# A nanobody against a plant peptidylprolyl isomerase

The surface that the nanobody covered was made largely of loops, flanked by a stretch of strand and a short helix. It presented aromatic rings, polar side chains and exposed backbone. It belonged to a land-plant peptidylprolyl isomerase, an enzyme of the class that interconverts cis and trans peptide bonds preceding proline.

Target sequence: MGVEKQVIRPGNGPQPRPGQKVTVHCTGYGKNGDLSQKFWSTKDPGQQPFEFTIGKGSVIKGWDEGVLGMQLGEVARLRCSPDYAYGPSGFPAWGIQPNSVLDFEIEVLSAK

Starting nanobody (VHH, 112 residues): EVQLVESGGGLVQAGGSLRLSCVASGILVKEHVMAWYRQPPGNERDWVATILGGNLYYADSVKGRFTVSRDNAKNTLYLQMNSLEPEDTATYYCWDVAARIWGQGTLVTVSS

Predicted structure:
């Protein structure tokens, strides 16, 4: 499956609907093919929560589909196959190699 | 439908400068992770730069010479290229990371 979700902390709010602006904290793993290696986090110094419009293809499929299934306040780890992440292009800015499986630990902060 | 249209390429002498533009439609560049790639003649596409929110990332070969920026009001991504060298000769492409959409490209030729 393209994205698999493991709930870390259940939410208690509604799920986002396509077209809403969602704000998340996120920590990404999978640097150099190693799912224990962080490549980026919104919690790193100088970073801030990430805002995107959900369901519009503005983010990778793993986020678009995975976060649609998450409630407000939920924390989950999303495992994204390459096709649901950065695919054959990878993401050189973060050292993500072509065809990498990635994990994202995501907290849904708001949806409006 | 997402479309990316690059412009600003041309012939320039070594040491010169050019500014490339990428006008987007169907998406808001401020909401998407955008990148520049280039394809030298007879070679594969190489990553040049990425803009992710307020974060800018550059390939080592262009650091200090190239600057990526955007104008949200014009929905346009820019690549300012300074101190150009013949090895910068390539077709430059704008890339929407999530949508996996390339523009048509704009040719930059740097003469010695």
């Amino acid at each position: 499956m393209g994205v698999e979700k493991q709930v870390i902390r259940p939410g208690n709010g509604p799920q986002p609907r396509p077209g809403q602006k969602v704000t998340v904290h996120c920590t990404g793993y999978g640097k150099n093919g190693d799912l224990s290696q962080k490549f980026w986090s919104t919690k790193d110094p100088g970073q801030q929560p990430f805002e995107f419009t959900i369901g519009k293809g503005s983010v990778i499929k793993g986020w678009d589909e995975g976060v649609l299934g998450m409630q407000l306040g939920e924390v989950a780890r999303l495992r994204c196959s390459p096709d649901y992440a950065y695919g054959p292009s990878g993401f050189p800015a973060w050292g993500i190699q072509p065809n990498s499986v990635l994990d994202f630990e995501i907290e849904v902060l708001s949806a409006k | 439908e997402v479309q990316l249209v690059e412009s600003g390429g041309g012939l320039v002498q070594a040491g010169g400068s050019l500014r490339l533009s990428c006008v987007a439609s169907g998406i808001l560049v401020k909401e998407h992770v955008m990148a520049w790639y280039r394809q030298p003649p007879g070679n594969e596409r190489d990553w040049v730069a990425t803009i992710l929110g307020g974060n800018l990332y550059y390939a080592d070969s262009v650091k200090g010479r190239f600057t990526v920026s955007r104008d949200n009001a014009k929905n346009t991504l820019y690549l300012q290229m300074n101190s150009l060298e013949p090895e910068d000769t390539a077709t430059y492409y704008c890339w929407d990371v999530a949508a996996r959409i390339w523009g048509q490209g704009t040719l930059v030729t740097v003469s010695s």

All structures, and all judgments of whether a substitution strengthened, weakened or preserved binding, were computed rather than measured. Residues are numbered sequentially along each chain, not by an antibody scheme.

At the start, all three of the binder's recognition loops (CDR1, CDR2 and CDR3) met the target, as did its framework residue W47. Each design was made from, and compared with, the best one so far, called the baseline.

Design 1. The substitution V97D, in CDR3, was flagged for a large predicted loss of affinity. The valine had rested against target Y86 and F91, whereas the aspartate variant could not be placed reliably on the target. Burying a carboxylate among aromatic rings strips it of water without supplying a countercharge, which probably explained the loss. Valine was retained.

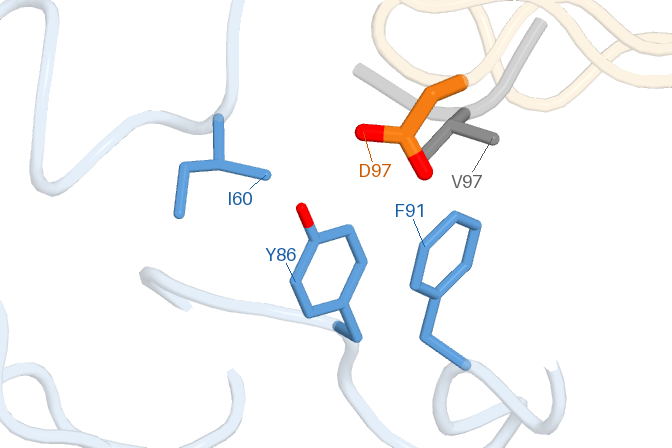
Binder substitution V97D, with the old side chain in gray, the new one in orange, and target I60, Y86 and F91 in blue. Throughout, dashed lines are the polar contacts of just the one model drawn; the description keeps to bonds found in a majority of the models.

Design 2. Benchmarked against the baseline, the G53K variant ranked far higher for predicted binding. The CDR2 glycine had made no steady contact, while the lysine lay against target F50 and hydrogen-bonded to the backbone of target E51. A long aliphatic stem with a polar tip apparently suited a strand that offered both a ring and accessible backbone. This design became the baseline.

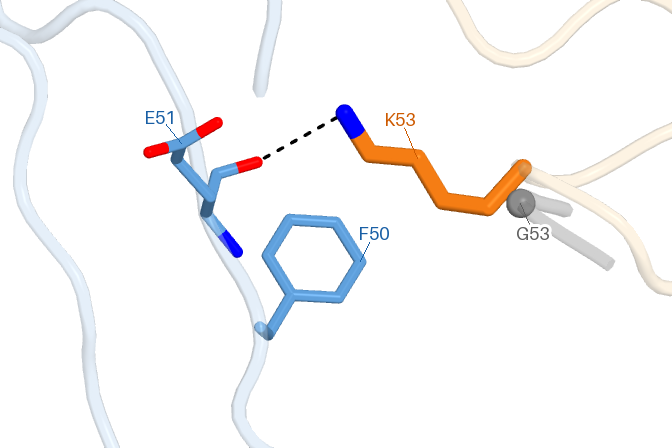
Binder substitution G53K beside target F50 and E51.

Design 3. With L52I and K53G in CDR2 and A99K in CDR3, predicted binding went down. I52 kept the leucine's contacts with target F91 and W94, and K99 settled against target G57. However, glycine gave up the contacts with target F50 and E51, and binder W95 lost its packing against target S89. Reversing the previous gain was the likeliest cause, although this design did not isolate it. The baseline stood.

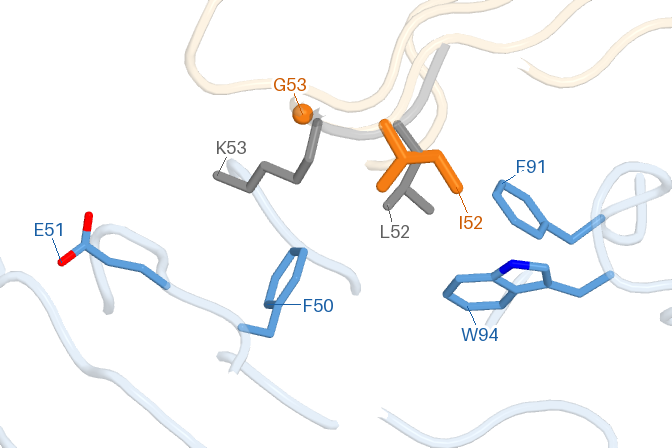
Binder substitutions L52I and K53G with target F50, E51, F91 and W94.

Design 4. Against the target, the R100L form was predicted to perform far worse than the baseline. This CDR3 arginine had hydrogen-bonded to the backbone of target P82, D83 and A85 and leaned on D83. With leucine, no dependable binding arrangement emerged. Carbonyls near the end of a helix are natural partners for a guanidinium group, and a hydrocarbon side chain presumably left them unsatisfied. Arginine stayed.

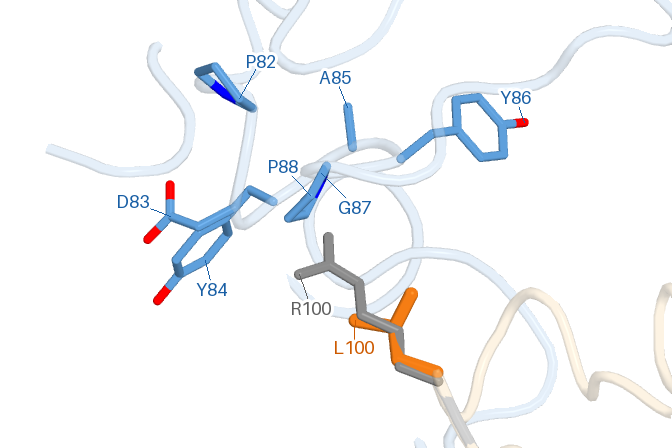
Binder substitution R100L, overlaid on the earlier design's pose, with target residues P82 through P88.

Design 5. The CDR1 substitution E31T was predicted to compromise affinity severely. The glutamate, hydrogen-bonded to target T53 in the starting model, only grazed target K21, T53 and S58 in the baseline. Threonine brushed S58 alone, and packing was lost between binder T50 and target A93 and between binder W95 and target S89. The faint local contacts did not explain so large an effect, though the distant losses suggested a shift in how the binder sat. Glutamate was kept.

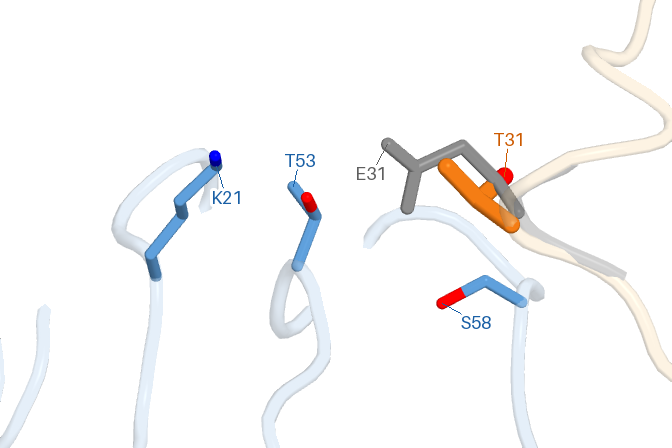
Binder substitution E31T near target K21, T53 and S58.

Design 6. Modelled in complex with the target, the CDR3 variant A98S appeared to be a much weaker binder. Alanine had fitted against target S58 and V59. Serine stayed against S58 and gained a hydrogen bond to its backbone, but lost V59. The new bond probably failed to repay the lost packing and the cost of taking a hydroxyl out of water. The substitution was dropped.

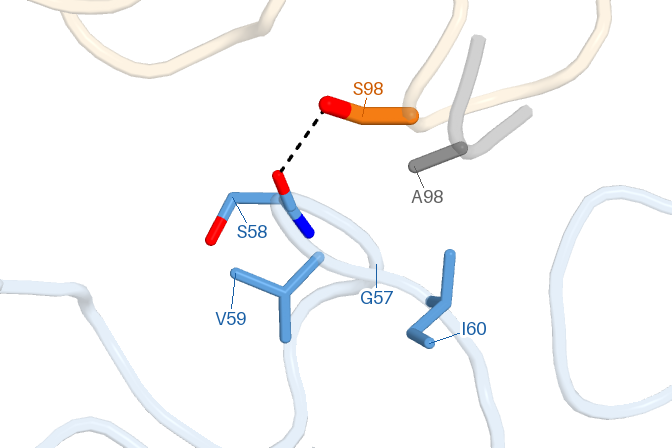
Binder substitution A98S with target G57, S58, V59 and I60.

Design 7. On its own, A99K was flagged for a predicted gain in affinity. The CDR3 alanine had scarcely reached target G57, whereas the longer lysine packed against it. Glycine leaves its backbone open to approach, which plausibly suited a flexible side chain. The result also suggested that A99K had not caused the decline in design 3. K99 joined K53 in the baseline.

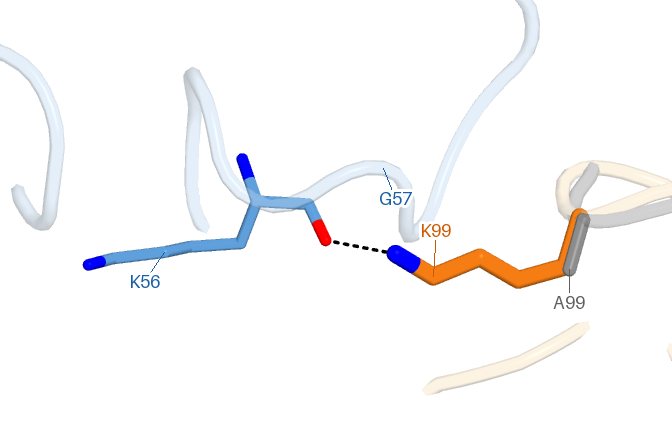
Binder substitution A99K beside target K56 and G57.

Design 8. Compared with the baseline, the CDR1 variant V33T ranked about equally for predicted binding. Both side chains lay against target F91. Threonine has nearly the size and branched shape of valine, so shape seemed to matter more here than a wholly nonpolar surface. The baseline kept valine.

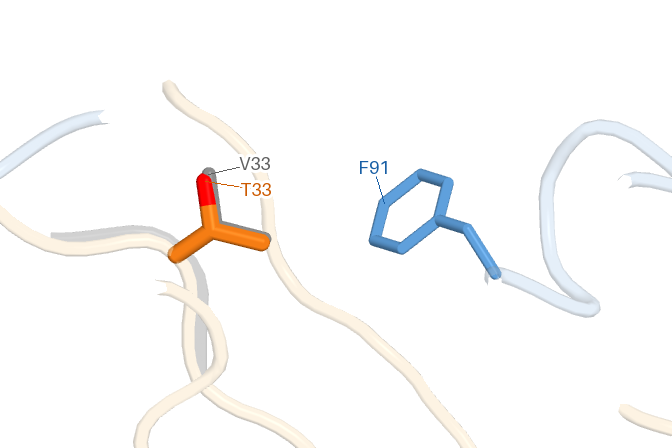
Binder substitution V33T beside target F91.

Design 9. With R100E in CDR3, predicted binding fell steeply. The arginine's hydrogen bonds to target P82, D83 and A85 disappeared, leaving only a glancing contact between glutamate and target Y86. A carboxylate cannot donate hydrogen bonds to backbone carbonyls, and it may also have been repelled by target D83. The design was set aside.

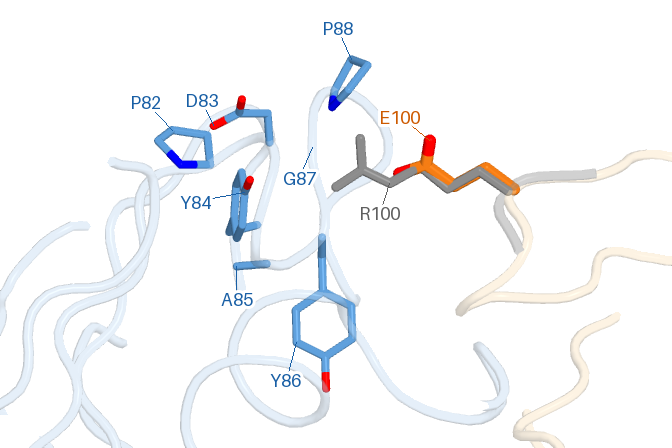
Binder substitution R100E with target residues P82 through P88.

Design 10. The V33F form was predicted to perform far worse against the target than the baseline. The CDR1 phenylalanine kept contact with target F91 and also reached target F50, but binder L52 lost its own contact with F91. Since the valine-sized threonine had been tolerated, the likely problem was a bulky ring disturbing its neighbours' packing. The baseline was unchanged.

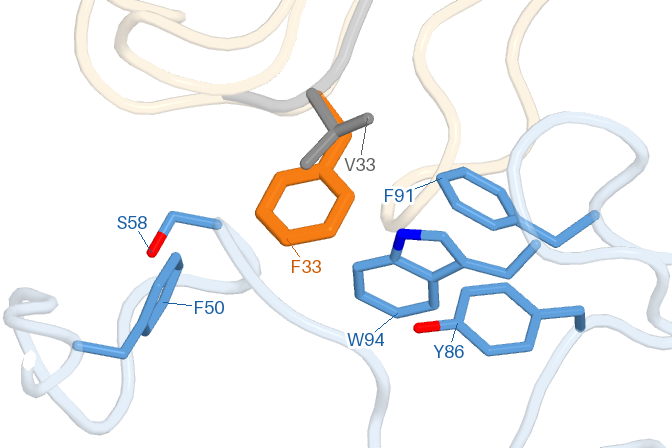
Binder substitution V33F among target F50, S58, Y86, F91 and W94.

Design 11. Together, N55D in CDR2 and W95F and R100K in CDR3 were predicted to compromise affinity greatly. In the baseline, N55 had hydrogen-bonded to target Q47, W95 had skimmed target S89, and R100 had held the target's helical backbone. The variant found no convincing position on the target. Lysine preserves arginine's charge but lacks its broad, planar array of donors, a possible explanation that could not be separated from the other substitutions. None was adopted.

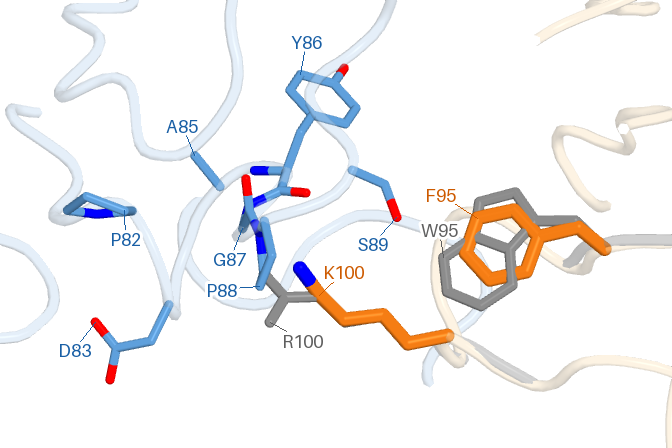
Binder substitutions R100K and W95F, overlaid on the earlier design's pose, with target P82, D83 and A85 through S89.

Design 12. When modelled with the target, the CDR3 variant R100Y seemed a far weaker binder. The arginine's backbone bonds and its packing against target D83 gave way to a complex too uncertain to interpret. Tyrosine is large and can donate a hydrogen bond, but a neutral hydroxyl on a rigid ring was apparently no replacement for guanidinium. The baseline stood.

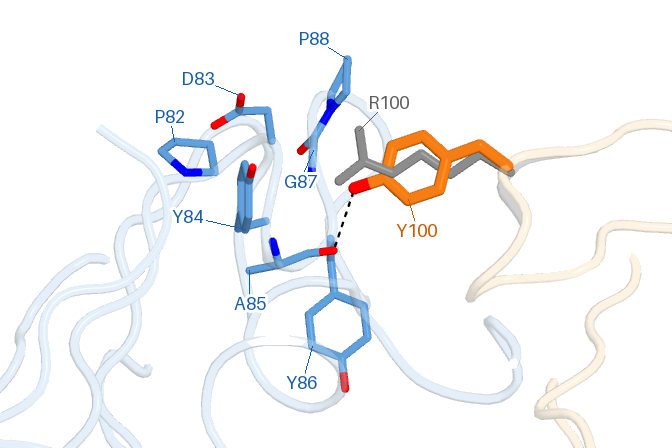
Binder substitution R100Y with target residues P82 through P88.

Design 13. R100N was flagged for a large predicted loss of affinity. Where arginine had joined CDR3 to target P82, D83 and A85, asparagine yielded no trustworthy placement. Its amide can donate hydrogen bonds, but it is short and uncharged, suggesting that this site needed reach or positive charge as well as polarity. Arginine again remained.

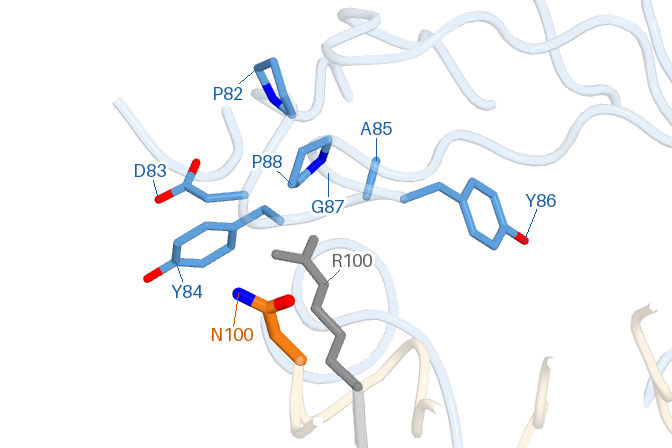
Binder substitution R100N with target residues P82 through P88.

Design 14. Set against the baseline, the variant carrying V97L, K99A and R100L ranked far lower for predicted binding. These CDR3 positions had engaged, respectively, target Y86 and F91, target G57, and the target's helical backbone. No new contacts could be assigned with confidence. R100L had been damaging alone and K99A undid an earlier gain, so the result said little about leucine at position 97. The design was discarded.

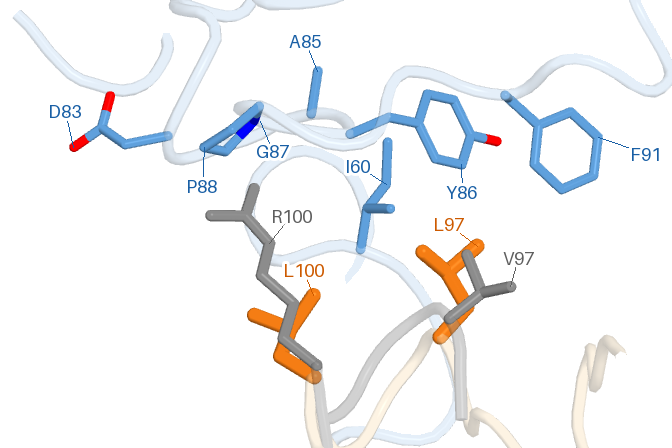
Binder substitutions R100L and V97L, overlaid on the earlier design's pose, with target residues including I60, D83, Y86 and F91.

Design 15. With V33T and M34L in CDR1 and G54R in CDR2, predicted binding went up. T33 preserved the packing against target F91, and neither methionine nor leucine at position 34 made steady contact with the target. R54 formed a hydrogen bond to target Q48 where glycine had had no lasting partner. That bond was the most visible explanation, especially as V33T alone had been neutral, but an indirect contribution from M34L could not be excluded. All three entered the baseline.

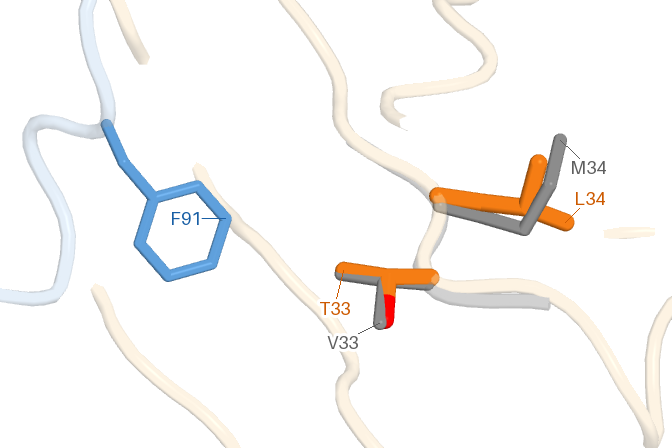
Binder substitutions V33T and M34L with target F91.

Design 16. Against the target, the CDR2 form N55D was predicted to perform on a par with the baseline. Aspartate hydrogen-bonded to target Q47, as asparagine had, probably because the two are similar in size and can both accept a bond from glutamine. In retrospect, N55D looked an unlikely cause of the loss in design 11. The baseline kept asparagine.

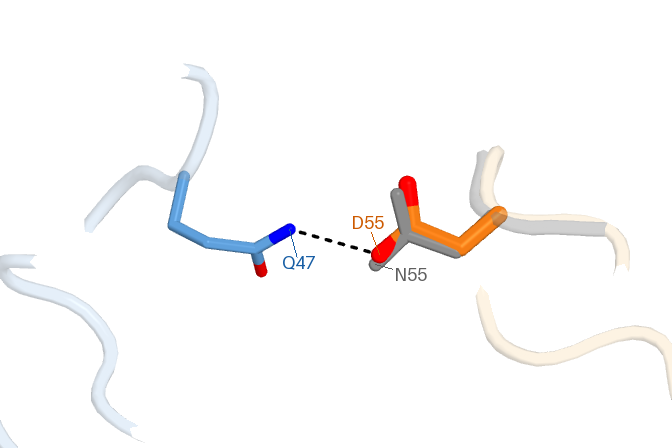
Binder substitution N55D beside target Q47.

Design 17. Combining R54G in CDR2 with V97I and R100V in CDR3 was predicted to compromise affinity severely. The design removed the side chains that had bonded to target Q48 and to the helical backbone, and enlarged the one lying against target Y86 and F91. Its position on the target was unresolved. Losing R100 was probably sufficient, given the single substitutions there, so isoleucine at position 97 could not be judged. Nothing was carried forward.

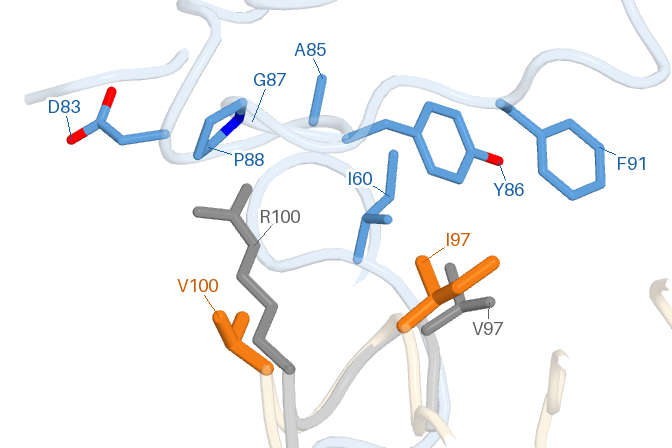
Binder substitutions R100V and V97I with target residues including I60, D83, A85, Y86 and F91.

Design 18. Modelled with the target, the variant carrying K53R in CDR2 and V97D and R100Y in CDR3 appeared to be a much weaker binder. The original residues had engaged the target's strand at F50 and E51, its Y86 and F91 rings, and its helical backbone. The replacements gave no credible complex. V97D and R100Y had each caused a large predicted loss alone, which probably masked any effect of K53R. The baseline stood.

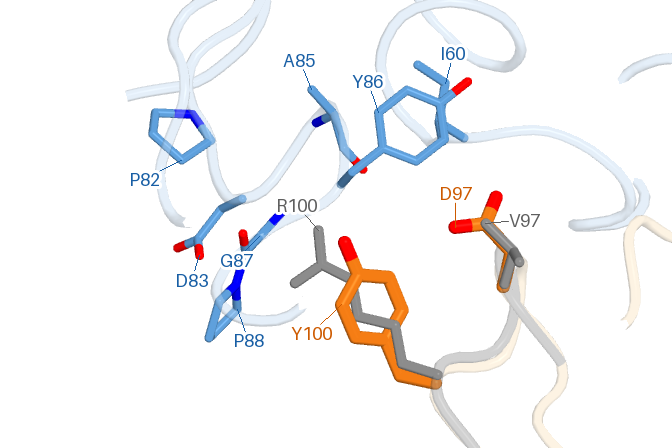
Binder substitutions R100Y and V97D, overlaid on the earlier design's pose, with target residues including I60, P82, D83, A85 and Y86.

The best overall was design 15, which carried V33T, M34L, G53K, G54R and A99K. It ranked far above the starting nanobody for predicted binding, and its interface was modelled with confidence. In that model, binder K99 also hydrogen-bonded to the backbone of target K56.

Final nanobody: EVQLVESGGGLVQAGGSLRLSCVASGILVKEHTLAWYRQPPGNERDWVATILKRNLYYADSVKGRFTVSRDNAKNTLYLQMNSLEPEDTATYYCWDVAKRIWGQGTLVTVSS

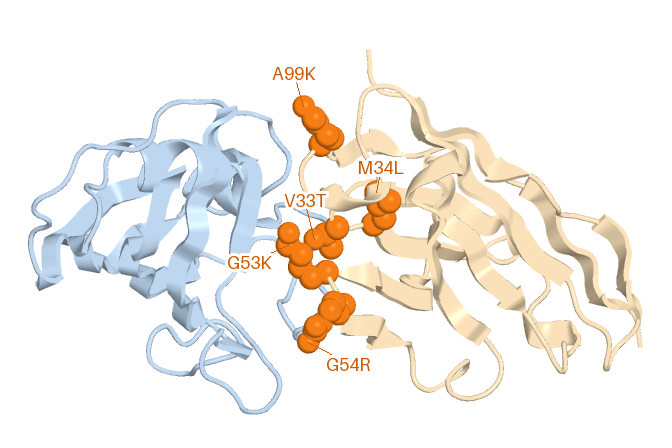
The whole final complex, with the target in pale blue, the binder in pale orange, and side chains that differ from the start as orange spheres.

The predictions favored, most consistently, arginine at binder position 100, where a long, positively charged donor met the backbone of target P82, D83 and A85. They also favored compact side chains in the packed part of the interface: valine at 97 against target Y86 and F91, alanine at 98 against target S58 and V59, and valine or threonine at 33 against target F91. Binder W47, T50, L52 and Y57 covered the target loop from F91 to W94, although none was tested alone.

The predicted gains came with long, basic side chains in place of very small ones: lysine at 53 for target F50 and E51, lysine at 99 for target K56 and G57, and, less certainly, arginine at 54 for target Q48. Binder position 55 accepted either asparagine or aspartate opposite target Q47. The changes to avoid, by these predictions, were replacing R100, placing a carboxylate at 97, a hydroxyl at 98 or a bulky ring at 33, and shortening E31 to threonine. A new contact was favored when it added to the existing packing, and disfavored when it came at that packing's expense.